A nanobody against a RelE/StbE family toxin

A glutamate projects from a helix of the target, with a lysine as its next neighbour and a hydrophobic patch close by. The protein is a bacterial mRNA interferase toxin of the RelE/StbE family, from a type II toxin-antitoxin system, and the binder is a nanobody. Nothing here has been measured: the structures and all changes in binding are computed.

Target sequence: MFQIRFLEKANHQLKKLEKNKTYKIQFKAVVKALAYLEQNPKHPSLKTHRYSGFSFVKKQVFEAYAQNHTSGAYRIFWYYGENNTIVIISITAHP

Starting nanobody: QVQLQESGGGLVQPGGSLRLSCAASGTTVSISLMGWYRQAPGKERELVASISKRGIILYAESVEGRFTISRDNVKNTLYLQMNSLKPEDTAMYYCRDFLRSSWGQGTQVTVSS

Here is the predicted structure of the unmutated complex.
């Protein structure tokens, strides 16, 4: 089981998403996806795959989906950190 | 610096009820993204319920309608009311401050006849 850590941008994005009442379903989906990430980044619902953006990150970046049953899914961008850690770079509807 | 202490677990028959408590220090429950997780033997730890600063609540499908997450801001305590308990609910239950990656030591819930 991984520890989740948030970069400052991702922390801000999660709090901002929580503030917007219109996006309650998307916020719940993100929380659920974060819980899946720490359990198993290969969980099928995440559709985890390599991502080539965020050039300031010198490790392989991955993209995971926060699936829901409504409009487009939010994306979670992350990389493997040290000591069994997943580091969240960004949480957004559009890269 | 965050300390979370779970209590209220025990042995209960199917259909019974338990109320779990999580006393927190070093974090403020009312302004944090807080959650309950559980881990059954041989399984991965899973999210059971969460509550956000603004009161947005998420339940796992397996517990929706039976479990209720709540908090007491005066006591700085998170709760999980568990009703209609099933053998499948047998697990170690953990309280968590989601953004700080802080966990309690857990409280055992055992549902058996």
């Amino acid at each position: 089981m991984f520890q989740i850590r948030f970069l400052e941008k991702a922390n801000h994005q999660l709090k901002k998403l929580e503030k917007n009442k219109t996006y309650k379903i998307q916020f719940k989906a993100v929380v659920k996806a974060l819980a899946y990430l720490e359990q198993n980044p290969k969980h099928p619902s995440l559709k985890t795959h390599r991502y080539s953006g965020f050039s300031f990150v010198k490790k392989q970046v991955f993209e995971a989906y926060a699936q829901n049953h409504t409009s487009g899914a939010y994306r979670i961008f992350w990389y493997y950190g040290e000591n069994n850690t997943i580091v969240i770079i960004s949480i957004t509807a559009h890269p | 610096q965050v300390q979370l202490q779970e209590s209220g677990g025990g042995l209960v028959q199917p259909g019974g009820s338990l109320r779990l408590s999580c006393a927190a220090s070093g974090t403020t429950v009312s302004i944090s993204l807080m959650g309950w997780y559980r881990q059954a033997p041989g399984k991965e730890r899973e999210l059971v319920a969460s509550i956000s600063k603004r009161g947005i609540i998420l339940y796992a499908e397996s517990v929706e309608g039976r479990f209720t997450i709540s908090r007491d801001n005066v006591k700085n305590t998170l709760y999980l009311q568990m009703n209609s308990l099933k053998p499948e609910d047998t697990a170690m239950y953990y309280c968590r401050d989601f953004l700080r990656s802080s966990w309690g030591q857990g409280t055992q819930v055992t549902v058996s006849s």

Numbering is sequential along each chain, not by an antibody scheme. The glutamate is target Glu18, and the nanobody's CDR2 hydrogen-bonds to it while covering target Phe27 and Val31. CDR3 reaches target Glu38 and the strand bearing Ile4, and framework residues rest on target Met1 and Ala35. Each mutant is made from, and compared with, the working design, meaning the best so far.

The mutant L33Y with K53T is predicted to be severely damaging. In the starting nanobody, Leu33 of CDR1 grazes target Phe27 and Val31, and Lys53 of CDR2 grazes target Glu18. The mutant has no reliable pose from which to read new contacts. Tyrosine may be too large for the space, but the two replacements cannot be judged separately.

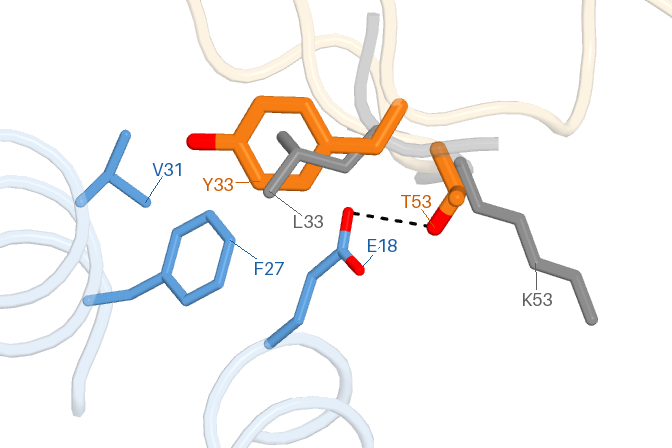
L33Y and K53T near target Glu18, Phe27 and Val31, with old side chains gray, new ones orange and target residues blue. Here and below, any dashes link polar atoms that lie close in one sampled model; the discussion ignores those that don't recur across predictions.

With R54K and S101G, computed binding goes down. Lys54 keeps the arginine's backbone hydrogen bond to target Glu18 and its packing against Glu18 and Lys19. In CDR3, Ser101 had hydrogen-bonded to the backbone of target Ile4, whereas glycine makes no lasting contact. The missing hydroxyl is the likelier cause.

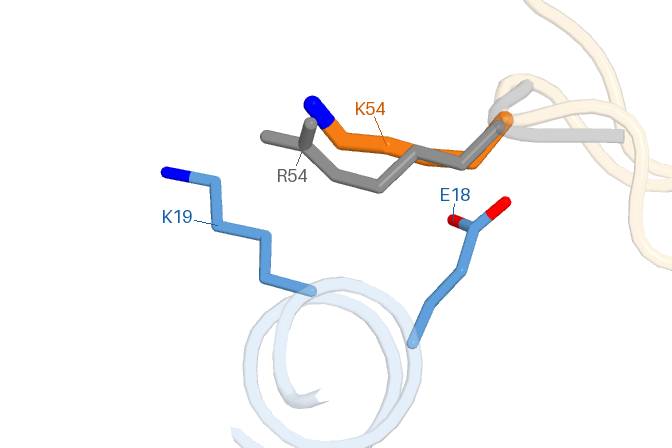
R54K beside target Glu18 and Lys19.

Predicted affinity falls steeply for R54D with R96N. Arg54 had placed a positive charge near target Lys19, and Arg96 of CDR3 had formed a salt bridge with target Glu38. Both new side chains are much shorter and may fail to reach these partners, though no dependable pose emerges to test the idea.

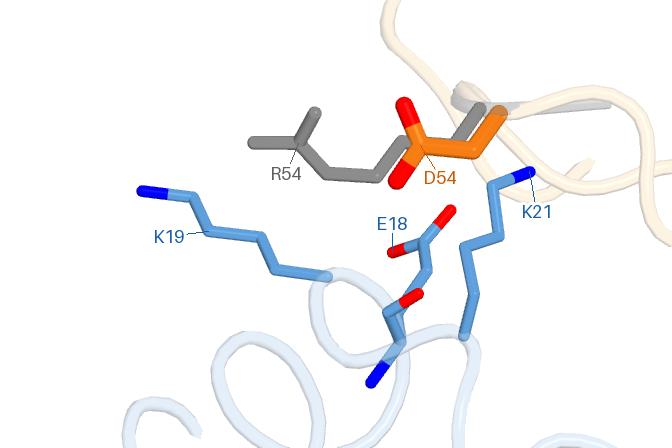
R54D with target Glu18, Lys19 and Lys21.

K53A with R54E is predicted to be advantageous, and this mutant becomes the working design. Ala53 makes a backbone hydrogen bond to target Glu18, which the lysine only brushed. Glu54 retains the arginine's backbone bond and packing and adds a salt bridge to target Lys19. Trading repulsion for attraction is a plausible benefit, although the closer approach at position 53 may count as much.

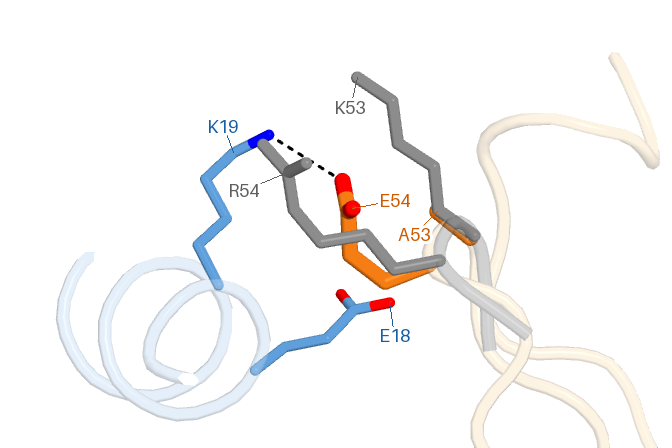
R54E and K53A beside target Glu18 and Lys19.

When F98M and S101T are added in CDR3, computed binding goes up, and both are carried forward. The contacts do not explain the gain. Met98 touches target Val31 more lightly than the phenylalanine did, and Thr101 packs against target Gln3 but loses the serine's hydrogen bond to target Ile4.

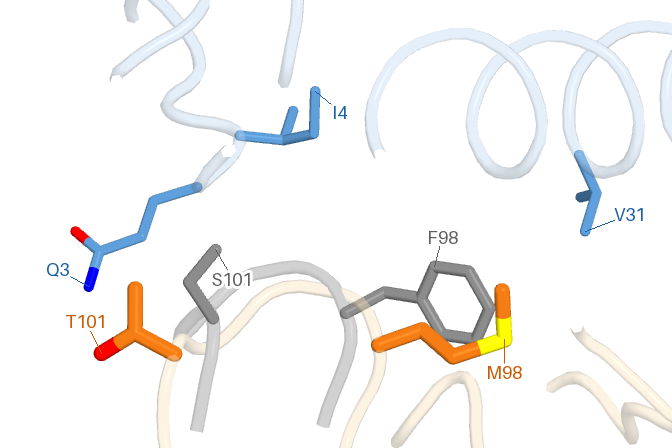
S101T and F98M with target Gln3, Ile4 and Val31.

The pair S52K and A53N is predicted to be very harmful. Ser52 hydrogen-bonds to target Glu18 while fitting against target Phe27, and Ala53 binds the same glutamate through its backbone. No convincing pose is found for the mutant. Lysine would complement the acid's charge, but a long side chain probably cannot fit where the serine sits.

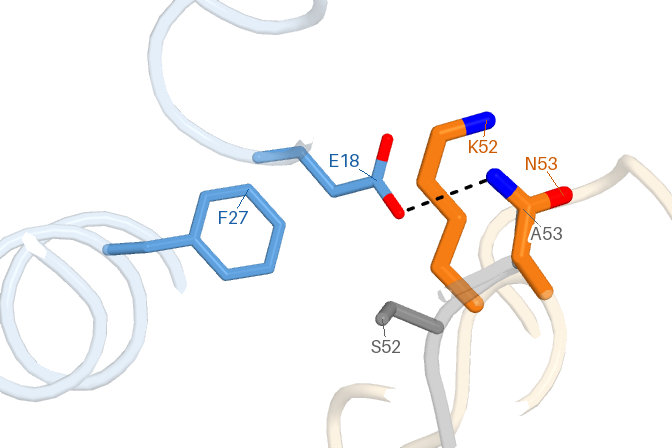
S52K and A53N near target Glu18 and Phe27.

I57Q with L58Q makes predicted affinity fall. Position 57 of CDR2 only skims target Lys28 with either side chain. Leu58 had lain against target Val31 and Lys32, while Gln58 lies against Lys28 and Lys32 and leaves the valine. This suggests that a polar amide is a poor substitute for leucine over the hydrophobic patch.

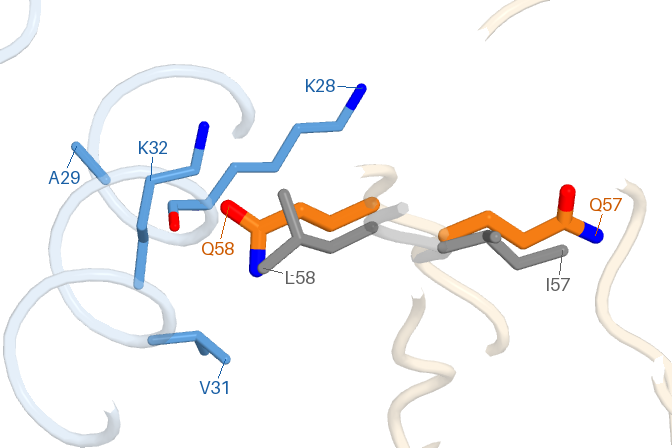
L58Q and I57Q with target Lys28, Ala29, Val31 and Lys32.

For I57E with M98V, computed binding goes down sharply. Ile57 and Met98 had only light contact with target Lys28 and Val31, respectively, and the mutant cannot be placed with confidence. Such modest contacts do not account for the loss. A short, branched valine might distort CDR3, but the new charge could equally be responsible.

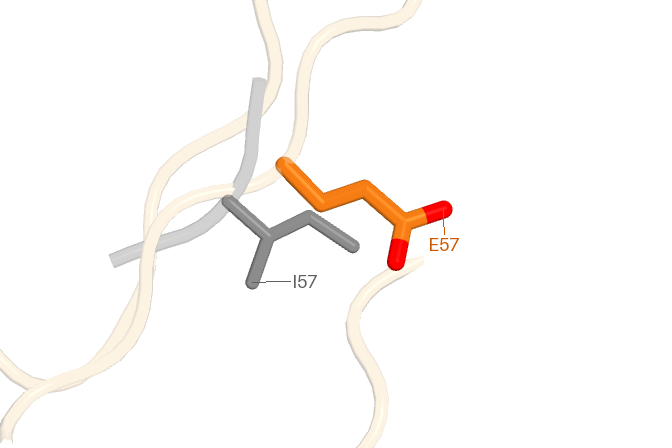
I57E, with no target residue near enough to be drawn.

The mutant I31E with R96Q is predicted to be helpful, and it takes over as the working design. Position 31 of CDR1 makes no steady contact before or after. Gln96 exchanges the arginine's salt bridge to target Glu38 for a hydrogen bond, and framework Tyr37 shifts its packing from Glu38 to target Ala35. The smaller, neutral side chain may let the surfaces settle together, though an indirect effect of Glu31 is possible.

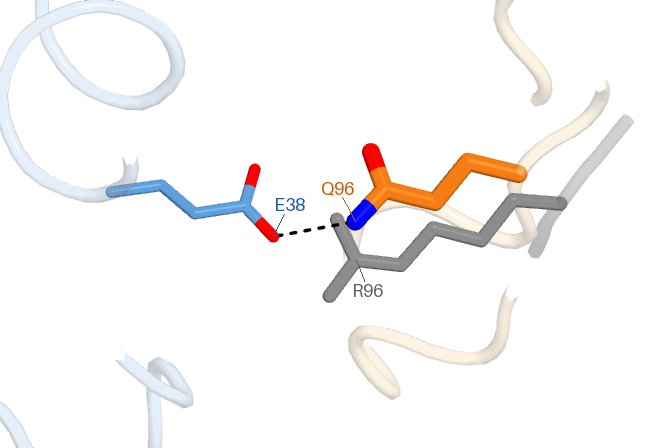
R96Q beside target Glu38.

Predicted affinity rises with R100T and T101S, and both are kept. Thr100 brushes target Gln3 and Ile4, where the arginine brushed Gln3. By now Thr101 packs against both of those residues. Serine preserves that packing and adds hydrogen bonds to the Ile4 backbone and to target Glu38, which may outweigh a loosening of binder Leu99 from target Phe6 and Leu14. The starting design also had Ser101, but without the bond to Glu38, so the surrounding loop appears to matter.

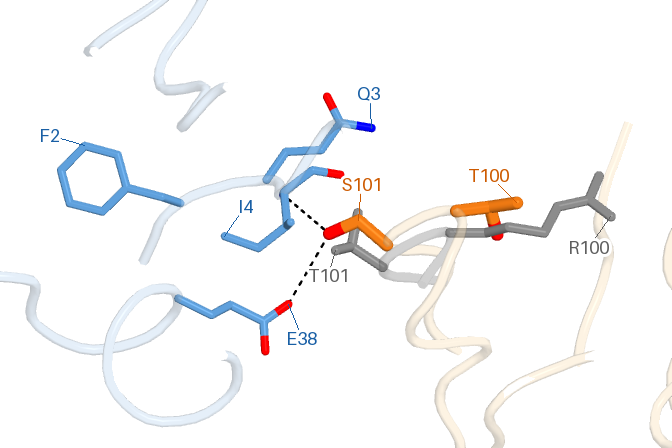
T101S and R100T with target Phe2, Gln3, Ile4 and Glu38.

L33Y together with M98W is predicted to be highly damaging. In the working design, Leu33 and Met98 both rest on target Val31, and with aromatic rings in their place no trustworthy pose remains. Crowding is a reasonable inference. Tyr33 now appears in two mutants with this result, though never on its own.

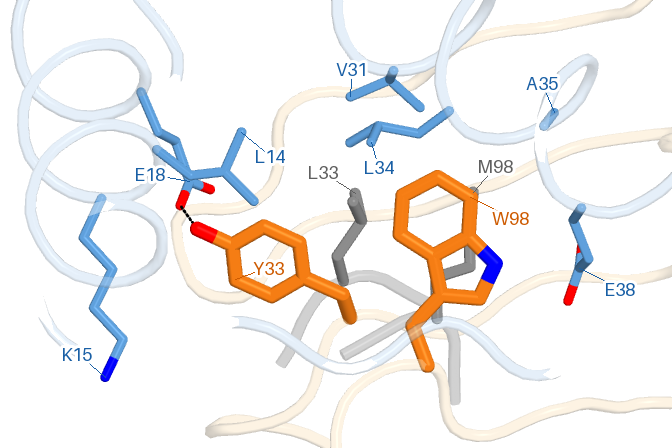
M98W and L33Y with target residues including Leu14, Val31, Leu34 and Ala35.

The replacements I57L and L99I are predicted to be tolerated, with essentially no change, and the working design stands. Leu57 skims target Lys28 just as isoleucine did. Ile99 keeps the light contact with target Phe6 and Leu14 and extends it to Ile4 and Asn11. Both positions seem loose enough to accept an isomer.

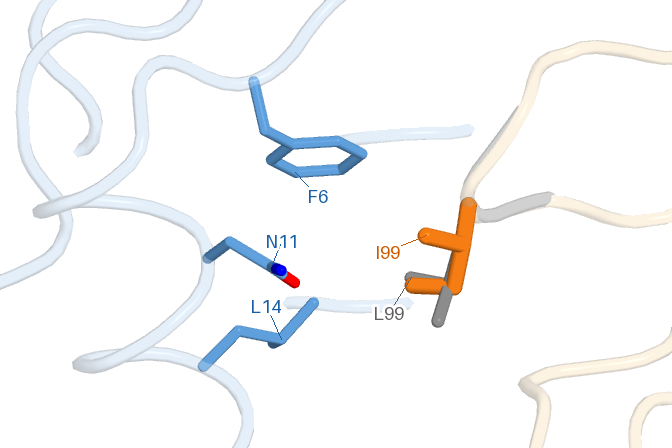
L99I near target Phe6, Asn11 and Leu14.

Computed binding goes far down with A53M and I56F. Met53 keeps the backbone bond to target Glu18 and adds packing against Glu18 and Lys15. Ile56 had nestled among target Glu18, Lys24, Phe27 and Lys28, but phenylalanine holds only Lys24 and Phe27. Binder Met98 also moves from target Val31 to Leu34, and framework Arg45 gains a backbone bond to target Gln39. The added bulk seems to shift the nanobody, so that new contacts come at the expense of established ones.

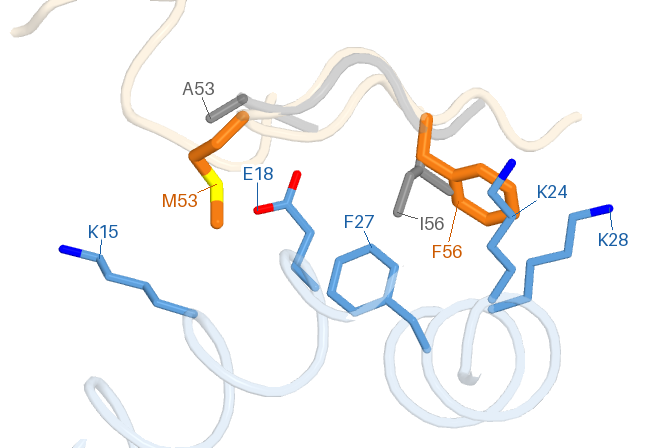
I56F and A53M with target Lys15, Glu18, Lys24, Phe27 and Lys28.

I56T with L99V is predicted to be harmful. Thr56 still meets target Lys24, Phe27 and Lys28 but no longer reaches Glu18. Val99 sits more firmly on target Phe6 than the leucine did and gives up the light touch on Leu14. A smaller, more polar residue probably fills the hollow at position 56 less well, although the valine may share in the loss.

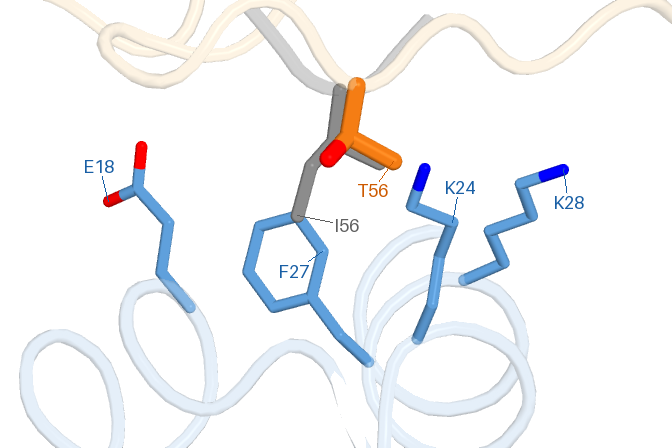
I56T among target Glu18, Lys24, Phe27 and Lys28.

With V29I and Q96R, predicted affinity falls. Position 29 of CDR1 stays clear of the target. Arg96 restores the salt bridge to target Glu38, and the binder's Tyr37 again packs against that residue. However, Tyr37 leaves target Ala35, Met98 leaves target Val31, and framework Trp103 leaves Glu38. The ion pair appears to cost more in neighbouring packing than it returns.

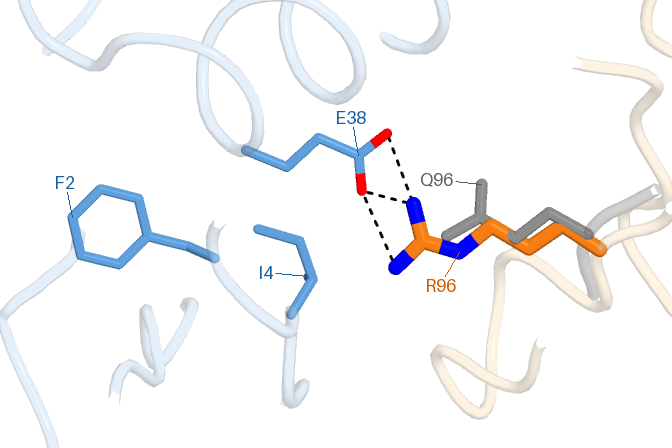
Q96R with target Phe2, Ile4 and Glu38.

The combination of L33D and I56F is predicted to be strongly damaging. It removes Leu33 from target Val31 and Ile56 from the hollow beside target Phe27, and it yields no reliable pose. Burying a carboxylate against valine would be costly, and Phe56 has already featured in a large predicted loss, so either could be the cause.

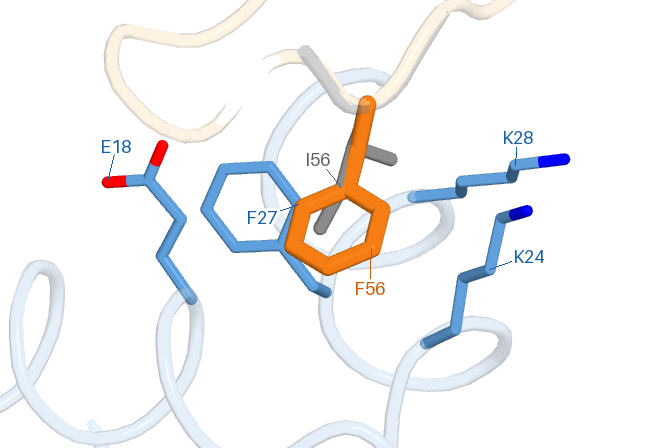
I56F, laid onto the working design's pose, with target Glu18, Lys24, Phe27 and Lys28.

Q96K and S101H send computed binding down. Lys96 forms a salt bridge with target Glu38, and the binder's Tyr37, Met98 and Trp103 lose the same packing as they did with arginine. His101 still lies against target Gln3 but has none of the serine's hydrogen bonds to target Ile4 and Glu38. Both replacements plausibly contribute.

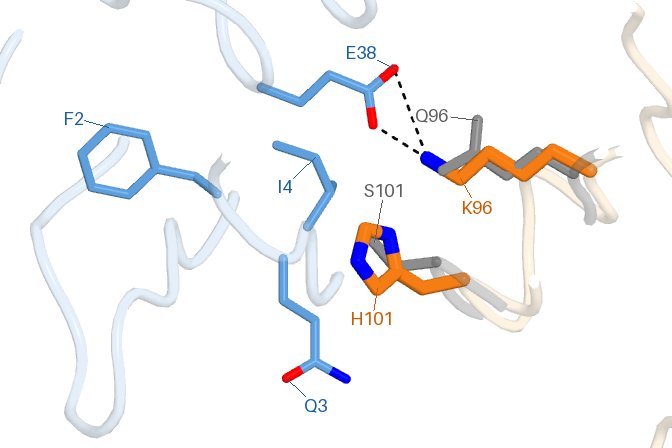
S101H and Q96K with target Phe2, Gln3, Ile4 and Glu38.

S32T with I57L is predicted to be harmless but no real improvement, so neither is adopted. Position 32 of CDR1 has no steady target contact either way. Leu57 now makes a backbone hydrogen bond to target Lys28, binder Leu58 moves from target Lys32 to Lys28, and binder Leu99 settles on target Phe6. These adjustments seem to make little net difference.

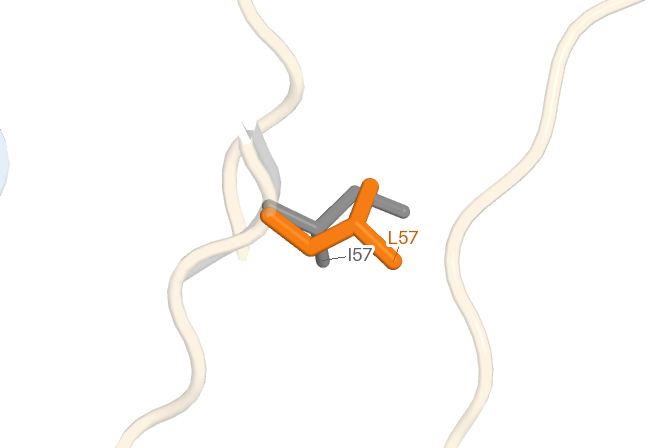
I57L, with no target residue close enough to show.

Predicted affinity falls when I57L is paired with Q96R. Leu57 only skims target Lys28, as isoleucine does. Arg96 again pairs with target Glu38, and framework Glu44 and Arg45 gain hydrogen bonds to target Gln39. Meanwhile the binder's Tyr37, Ile56 and Met98 lose their packing against target Ala35, Glu18 and Val31, respectively. Because I57L accompanies no change in two other mutants, the arginine is the probable cause.

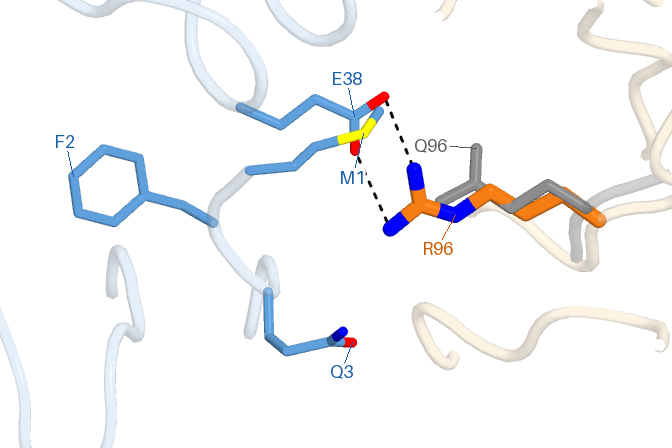
Q96R with target Met1, Phe2, Gln3 and Glu38.

The best design overall is the working design reached with R100T and T101S. It differs from the start by I31E, K53A, R54E, R96Q, F98M and R100T, with serine back at position 101. Its predicted binding is far better than that of the starting nanobody, and its interface is modelled with confidence.

Final nanobody: QVQLQESGGGLVQPGGSLRLSCAASGTTVSESLMGWYRQAPGKERELVASISAEGIILYAESVEGRFTISRDNVKNTLYLQMNSLKPEDTAMYYCQDMLTSSWGQGTQVTVSS

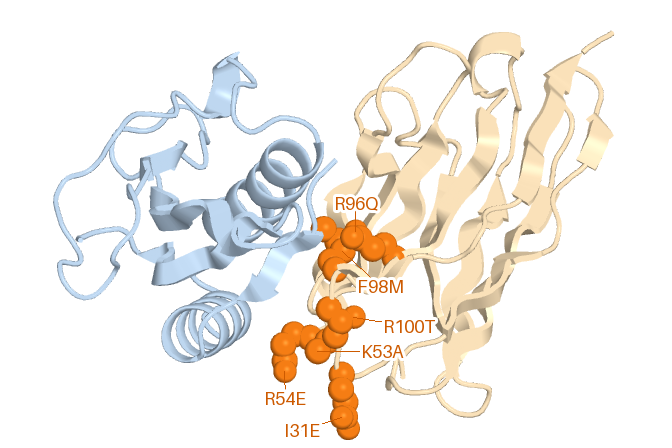
The whole final complex, with the target pale blue, the binder pale orange and side chains that differ from the start as orange spheres.

The predictions favor a binder that holds target Glu18 and Glu38 with hydrogen bonds and covers the hydrophobic surface between them. At Glu18, this means a small Ser52 and the backbone of positions 53 and 54, best seen with alanine and glutamate. The salt bridge from Glu54 to target Lys19 is absent from the final model, where Glu54 also lies near the like charge of Glu18, so that pairing is uncertain. At Glu38, neutral donors are favored: Tyr37, Gln96 and Ser101, the last also bonding to the backbone of target Ile4.

Over target Phe27 and Val31, the predictions favor medium-sized, nonaromatic hydrophobic side chains, namely Leu33, Ile56, Leu58 and Met98. Framework Tyr37 and Leu47 cover target Ala35, Arg45 and Trp103 cover target Met1, and positions 57 and 99 accept either leucine or isoleucine. Since the replacements come in pairs, most individual preferences remain inferences. With that reservation, the predictions argue against bulk at positions 33, 52 and 56, against polar residues on the hydrophobic patch, and against a long positive side chain at 96, whose salt bridge comes with poorer packing around it.